The target is a YlxR domain-containing protein from Bacillota.

Target sequence: MRNKKIPLRKCIITGERLPKGELLRIAYSKDGALTIDPTGKAPGRGFYIVKSVEACEKAKKKNAIFHQLKMPEQESFYDELIAYVKSLEESTNG

Starting antibody Fv, numbered sequentially along each chain: VH: EVQLVQSGAEVKKPGASVKVSCKASGYTYTGYAYHWVRQAPGQGLEWIGGIITGAPPPKYRRKFQGRVTMTADTSTSTVYMELSSLRSEDTAVYYCTRRPLSYRGLEETYWGQGTLVTVSS VL: DVQVTQSPSSLSASVGDRVTITCRSSQSLQLSKSYNELSWYLHKPGKAPQLLIYGGSNRASGVPDRFSGSGSGTDFTLTISSLQPEDFATYYCLQDNILNRTFGQGTKVEIK

Predicted complex (target, then binder):
Amino acid sequence: MRNKKIPLRKCIITGERLPKGELLRIAYSKDGALTIDPTGKAPGRGFYIVKSVEACEKAKKKNAIFHQLKMPEQESFYDELIAYVKSLEESTNG
Amino acid sequence: EVQLVQSGAEVKKPGASVKVSCKASGYTYTGYAYHWVRQAPGQGLEWIGGIITGAPPPKYRRKFQGRVTMTADTSTSTVYMELSSLRSEDTAVYYCTRRPLSYRGLEETYWGQGTLVTVSS
Amino acid sequence: DVQVTQSPSSLSASVGDRVTITCRSSQSLQLSKSYNELSWYLHKPGKAPQLLIYGGSNRASGVPDRFSGSGSGTDFTLTISSLQPEDFATYYCLQDNILNRTFGQGTKVEIK
């Protein structure tokens, strides 16, 4: 049920509706491939996914994203996605 | 075709701040990662930090945490690095560099011409 | 933080020599079977750094065939099969994540 001021978006993988700022936008590049869109400002079509390493790893294992979008699998996309989401979790205290 | 143009050389006293700009030419707006790298005399390349324009907070190398601020102005395709509490050890050539968000296009990496910052009493 | 260590710190070589530079990471840099978050750069005084190799083994556009990268996980190698006069420079490996980077300390390749 919506009772927040913040726009909600649906995660394409989990179906959860979450505030837009809690999600990562994925956009289509000019050549039609998928790319992460951390700013949310890339032109054109896009969709949203949760910023969860676990959820992204499960999606990779099942190829859930490309299967749902009826697109040829882009092998590197899941690895790039997971590396980015992991980088958001990393501490700078190294 | 894409060119990163940095602001000019600066001479600063210890304790001051410096703000270096890096403007991308051509058709670039958002959707890239920018990094700042420096080389002090007789030293190797040193990463300072990175930012995705308009995205979540920048990431900084630990030794610069608290002294560096990176910002971006997407309307002018310009990124900035500000380094405060300058010391003589901060004398270096400062480079900006831009890479694509996808590693499939990483060869589309560009570097600025470098900005000499001299910190002397 | 990821630590990245190059070996050697410097070397002397002649034109035509085969040169090998190694890079070791404190953590695995492997993203996939064919891609590692490791790049190699060439740097000459007064010029911006030049990307040679990305992803551990992918030669950047315009980089001569004599440059090759190999290895995965934590151990990587840059090889110059036949050193040319323009190859005398300092070489860096770089742990190259989209938001985090770590340079190795560099390897200076000098004329013998």

All structures and outcomes described here are model predictions, and none comes from an experiment.

## Trial 1: L:N100->Y

L:N100 in CDR-L3 only grazes target S87 (H: and L: mark the binder's heavy and light chains, and target residues carry no prefix). Relative to the parent sequence, meaning the best design so far, L:N100->Y is predicted to leave complex formation essentially unaffected. The tyrosine packs against S87 and hydrogen-bonds to E90, while L:S32 reaches D79. These added contacts bring no evident advantage, and the replacement is not kept.

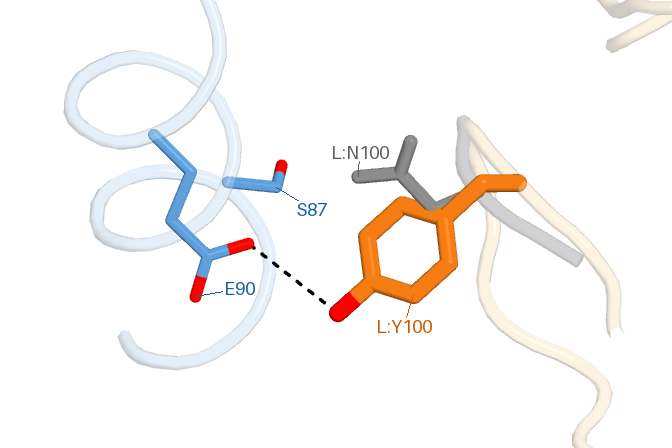
L:N100->Y beside S87 and E90, with the old side chain in gray, the new one in orange and target residues in blue. Here and below, any dashes link polar atoms that lie close in one sampled model; the discussion ignores those that don't recur across predictions.

## Trial 2: H:A55->S

H:A55 in CDR-H2 rests against P38. If we introduce H:A55->S, we expect binding to hold steady. The serine only brushes P38 and Y84. Elsewhere, H:R104 gains a salt bridge with E80, while H:Y103 loses its backbone hydrogen bond to E80 and L:L99 leaves Y84. These changes may offset one another, and alanine stays.

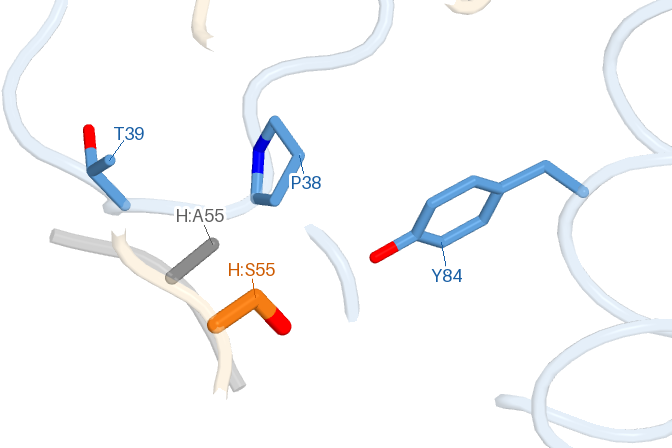
H:A55->S with target residues P38, T39 and Y84.

## Trial 3: H:Y103->F

H:Y103 in CDR-H3 lies against S76 and E80 and makes a backbone hydrogen bond to E80. If H:Y103->F is introduced, binding is predicted to improve. Phenylalanine retains that bond and packs against D79, E80 and A83. L:S32 gains a hydrogen bond to D79, although L:L99 loses contact with Y84. Removing the hydroxyl probably lets the ring settle more snugly along the target helix. The replacement enters the parent sequence.

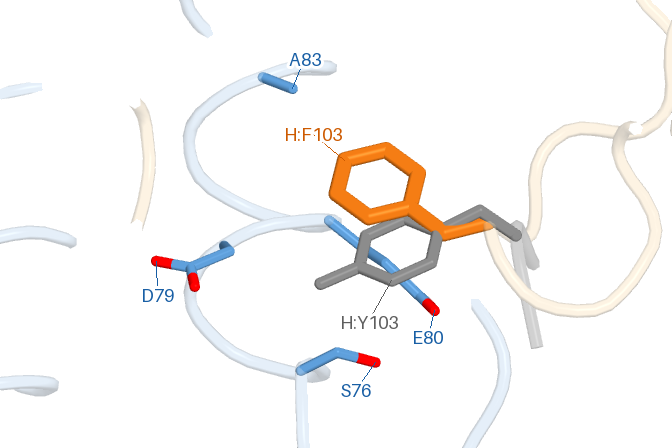
H:Y103->F with target residues S76, D79, E80 and A83.

## Trial 4: H:F103->L and L:S32->Y

H:F103 covers D79, E80 and A83, and L:S32 in CDR-L1 hydrogen-bonds to D79. With leucine and tyrosine in their respective places, the prediction is a much worse binder. The variant cannot be placed reliably on the target and is dropped. Losing the flat aromatic surface or crowding D79 could each be responsible.

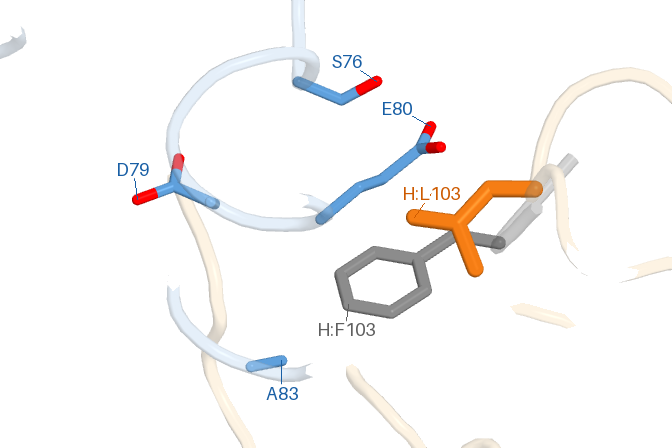
H:F103->L with target residues S76, D79, E80 and A83.

## Trial 5: H:G54->Y

H:G54 in CDR-H2 makes marginal contact with T39. Predicted binding places H:G54->Y below the parent sequence. The tyrosine reaches K41, so the contacts alone do not explain the decline. Glycine may permit a loop conformation that suits tyrosine less well, and it is retained.

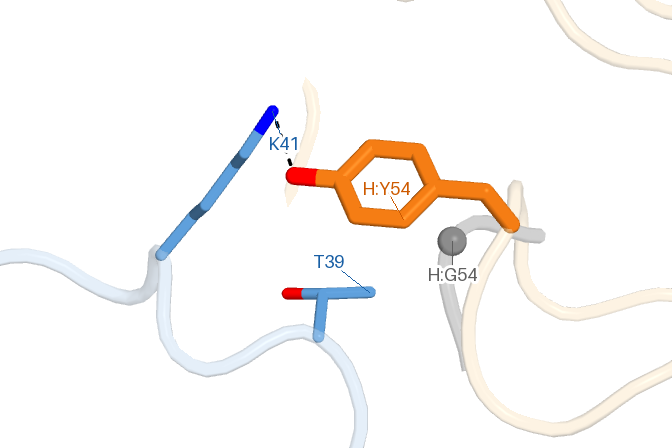
H:G54->Y with target residues T39 and K41.

## Trial 6: H:P56->M and L:E37->D

H:P56 in CDR-H2 sits against L88, and L:E37 in CDR-L1 grazes A83. Relative to the parent sequence, the two replacements are predicted to strongly disfavor complex formation. No dependable bound structure emerges, and neither is kept. Methionine may be too long for the space beside L88, or the shorter aspartate may misplace its charge.

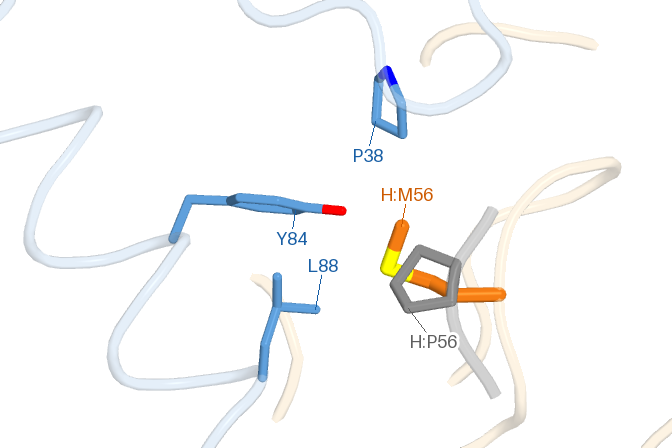
H:P56->M with target residues P38, Y84 and L88.

## Trial 7: H:L101->D and L:R101->S

H:L101 in CDR-H3 packs against P38, whereas L:R101 in CDR-L3 has no consistent target contact. If we introduce both replacements, we expect far looser binding. The bound arrangement is uncertain, and the pair is rejected. Burying a carboxylate against the nonpolar proline ring is plausibly costly, though the loss of arginine may also contribute.

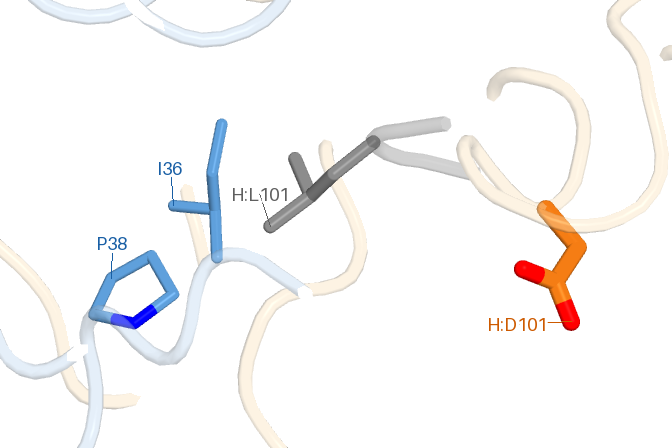
H:L101->D, with the variant superimposed on the earlier design's pose, beside target residues I36 and P38.

## Trial 8: L:I98->L

L:I98 in CDR-L3 contacts A83 and Y84. For predicted binding, L:I98->L is probably a neutral change. Leucine keeps Y84 but gives up A83, suggesting that this position tolerates a different nonpolar shape of the same size. The parent sequence retains isoleucine.

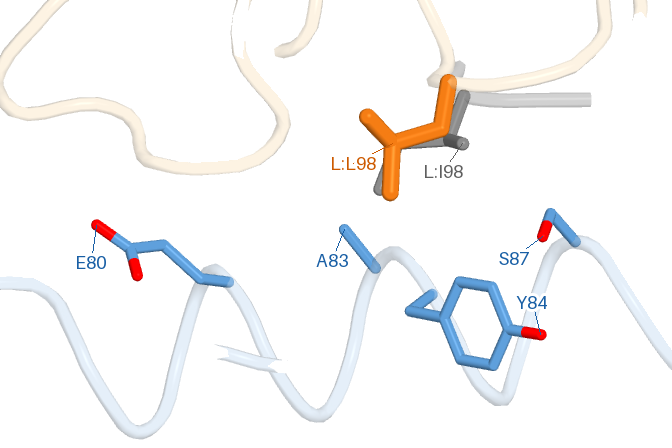
L:I98->L with target residues E80, A83, Y84 and S87.

## Trial 9: L:L31->V and L:R101->G

L:L31 in CDR-L1 spans D79 and A83, while L:R101 makes no lasting contact with the target. Modelled binding places the double replacement below the parent sequence, which stands. Valine retains D79 but loses A83, and glycine adds no contact. The shorter reach of valine is a plausible cause, although glycine could also loosen CDR-L3.

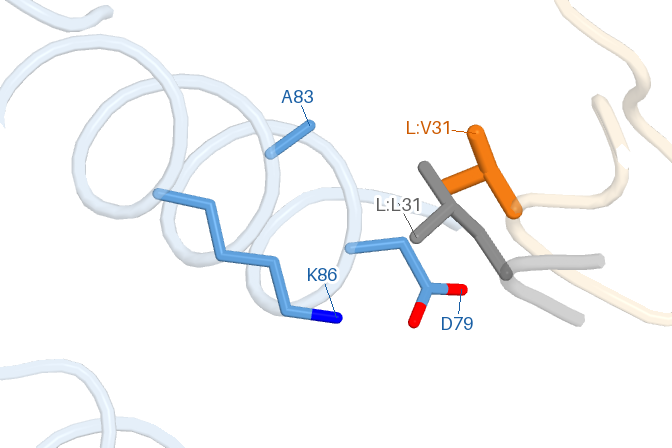
L:L31->V with target residues D79, A83 and K86.

## Trial 10: H:A55->W and L:R101->S

H:A55 presents its methyl group to P38, and L:R101 has no regular partner on the target. Relative to the parent sequence, this pair is computed to make complex formation much less favorable. No new contacts can be assigned with confidence, and the variant is discarded. Tryptophan may be too bulky for a site that accepts alanine and serine, but its effect cannot be separated from that of L:R101->S.

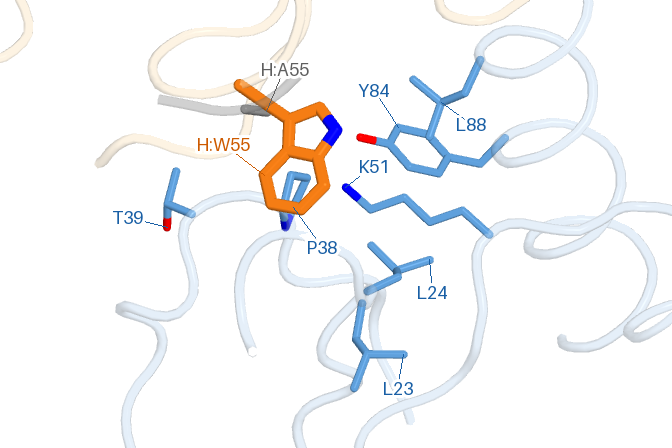
H:A55->W with target residues including P38, T39, Y84 and L88.

## Trial 11: L:E37->R and L:N100->S

L:E37 lightly touches A83, and L:N100 now has no persistent target contact. If we introduce arginine and serine at these respective positions, we expect much looser binding. The model finds no convincing placement, and both replacements are dropped. Reversing the charge near target K86 could cause repulsion, though either replacement might instead disturb the binder's own loops.

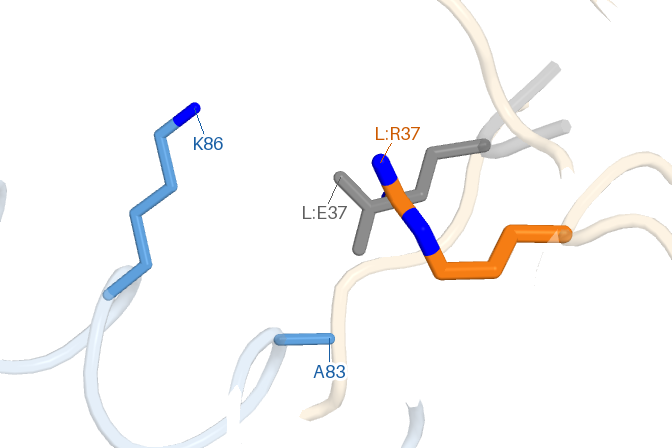
L:E37->R with target residues A83 and K86.

## Trial 12: H:L101->T

H:L101, which rests on P38, is here replaced alone. If H:L101->T is introduced, binding is predicted to weaken sharply. No reliable complex results, and leucine stays. Threonine is shorter and more polar, so this position probably needs a sizeable hydrophobic side chain, a reading that also fits the aspartate variant in trial 7.

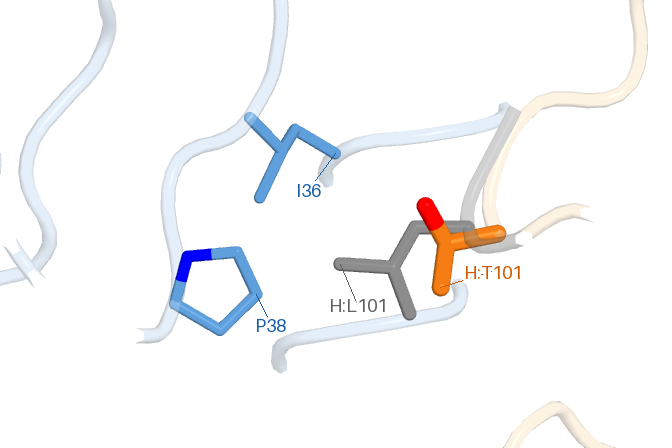
H:L101->T with target residues I36 and P38.

## Trial 13: L:L31->K

L:L31 lies across D79 and A83. Predicted binding places L:L31->K far below the parent sequence, and it is rejected. Although lysine could in principle pair with D79, no trustworthy bound structure supports this. Together with the valine variant, the result suggests that the site favors both the reach and the nonpolar character of leucine.

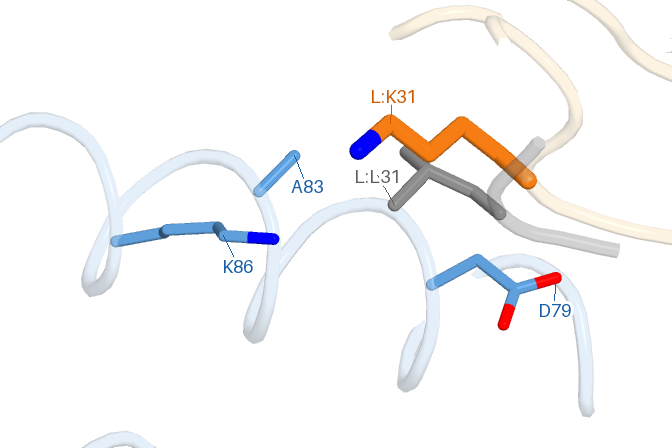
L:L31->K with target residues D79, A83 and K86.

## Trial 14: H:I52->E

H:I52 in CDR-H2 packs against P38 and Y84. The prediction for H:I52->E is a worse binder. Glutamate keeps both contacts and adds a hydrogen bond to Y84, but H:A55 loses P38. The new bond probably fails to repay the cost of stripping water from a charge beside two rings. Isoleucine is retained.

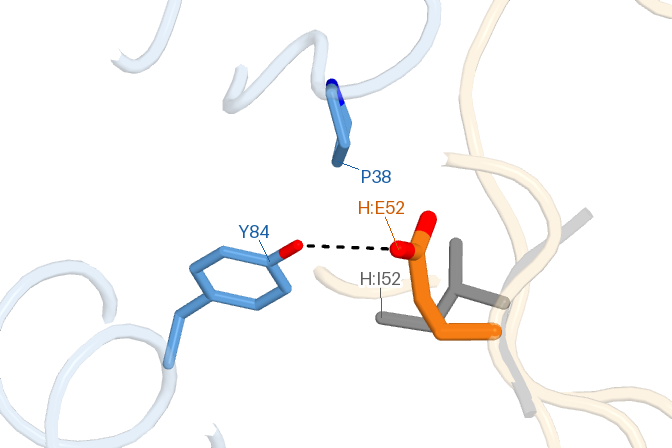
H:I52->E with target residues P38 and Y84.

## Trial 15: H:F103->E and L:S32->R

H:F103 sits on D79, E80 and A83, and L:S32 hydrogen-bonds to D79. Relative to the parent sequence, these replacements are predicted to greatly disfavor complex formation. The binding geometry is unresolved, and neither is kept. Glutamate would put a negative charge beside two acidic residues, and arginine may not fit where serine does.

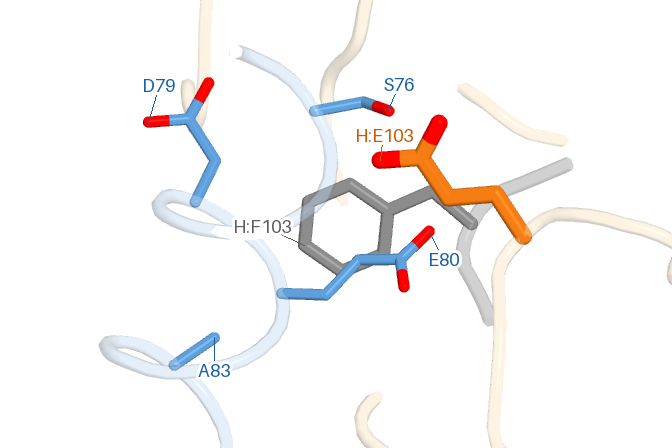
H:F103->E with target residues S76, D79, E80 and A83.

## Trial 16: H:Y29->S and H:T53->Y

H:Y29 in CDR-H1 and H:T53 in CDR-H2 each skim T39. If we introduce both replacements, we expect tighter binding. H:S29 has no consistent target contact, H:Y53 still only skims T39, and H:A55 loses P38. The contacts therefore do not explain the gain, and neither replacement can be credited alone. Both enter the parent sequence.

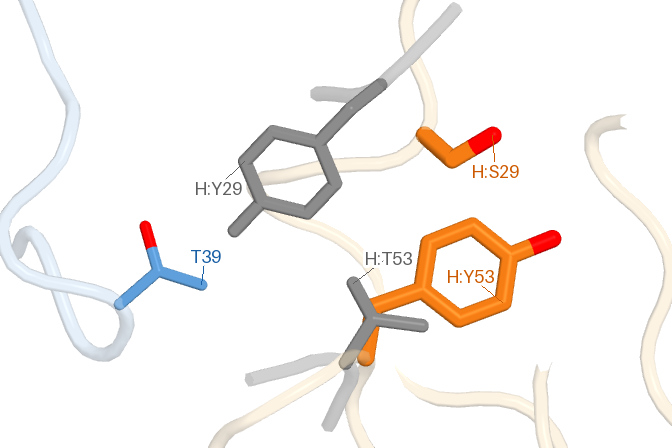
H:Y29->S and H:T53->Y with target residue T39.

## Trial 17: H:P56->V and H:S102->T

H:P56 now contacts Y84 and L88, and H:S102 in CDR-H3 hydrogen-bonds to E80. If both replacements are introduced, binding is predicted to improve. Valine keeps only L88, threonine packs against E80 in place of the hydrogen bond, and H:A55 regains P38 and adds T39. Removing proline may let CDR-H2 settle closer, and the threonine methyl may add useful surface, but their contributions are not separated. Both are carried forward.

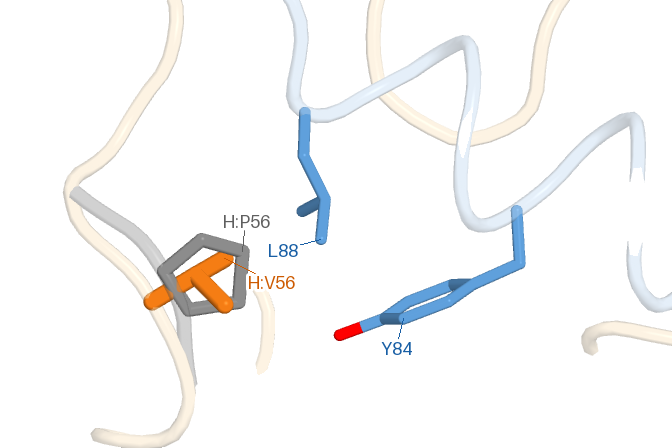
H:P56->V with target residues Y84 and L88.

## The final design and the target's preferences

The best design overall: VH: EVQLVQSGAEVKKPGASVKVSCKASGYTSTGYAYHWVRQAPGQGLEWIGGIIYGAVPPKYRRKFQGRVTMTADTSTSTVYMELSSLRSEDTAVYYCTRRPLTFRGLEETYWGQGTLVTVSS VL: DVQVTQSPSSLSASVGDRVTITCRSSQSLQLSKSYNELSWYLHKPGKAPQLLIYGGSNRASGVPDRFSGSGSGTDFTLTISSLQPEDFATYYCLQDNILNRTFGQGTKVEIK

It carries H:Y29->S, H:T53->Y, H:P56->V, H:S102->T and H:Y103->F, with the light chain unchanged. Its predicted binding is far better than that of the starting design, and its interface is modelled with moderate confidence.

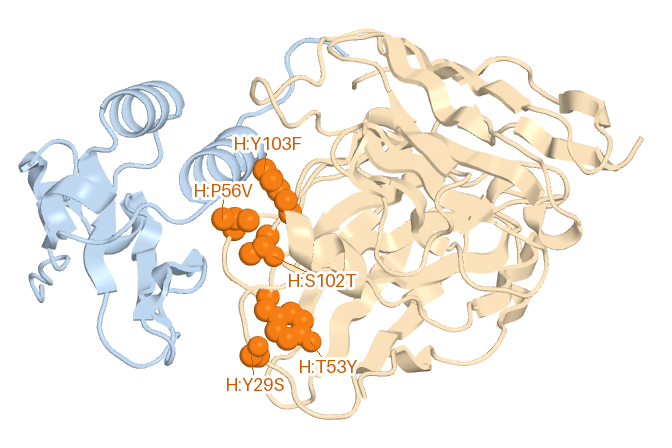
The whole final complex, with the target in pale blue, the binder in pale orange and side chains that differ from the start as orange spheres.

The predictions favor a binder that covers the target's P38 loop and its helix from D79 to L88 with mostly nonpolar side chains. At P38 they favor leucine at H:101, a small residue at H:55, and isoleucine at H:52, which also meets Y84. Along the helix they favor phenylalanine at H:103 over D79, E80 and A83, leucine at L:31 against D79 and A83, and isoleucine or leucine at L:98 against Y84. H:V56 on L88 and H:T102 on E80 are favored as a pair, as are H:S29 and H:Y53 at the periphery.

Hydrogen bonds supplement this packing, linking L:S32 to D79, the H:F103 backbone to E80, H:K59 to the backbone of S87 and E89, and L:N97 to the backbone of A83.

The predictions disfavor the charged or polar residues tried at H:52, H:101 and L:31, and tyrosine in place of H:G54. They also disfavor variants that remove the ring at H:103, put large side chains at H:55, H:56 or L:32, or alter L:E37 or L:R101, although that evidence comes only from paired replacements. On this surface, preserving well-fitted nonpolar packing appears to matter more for predicted binding than adding a hydrogen bond or salt bridge.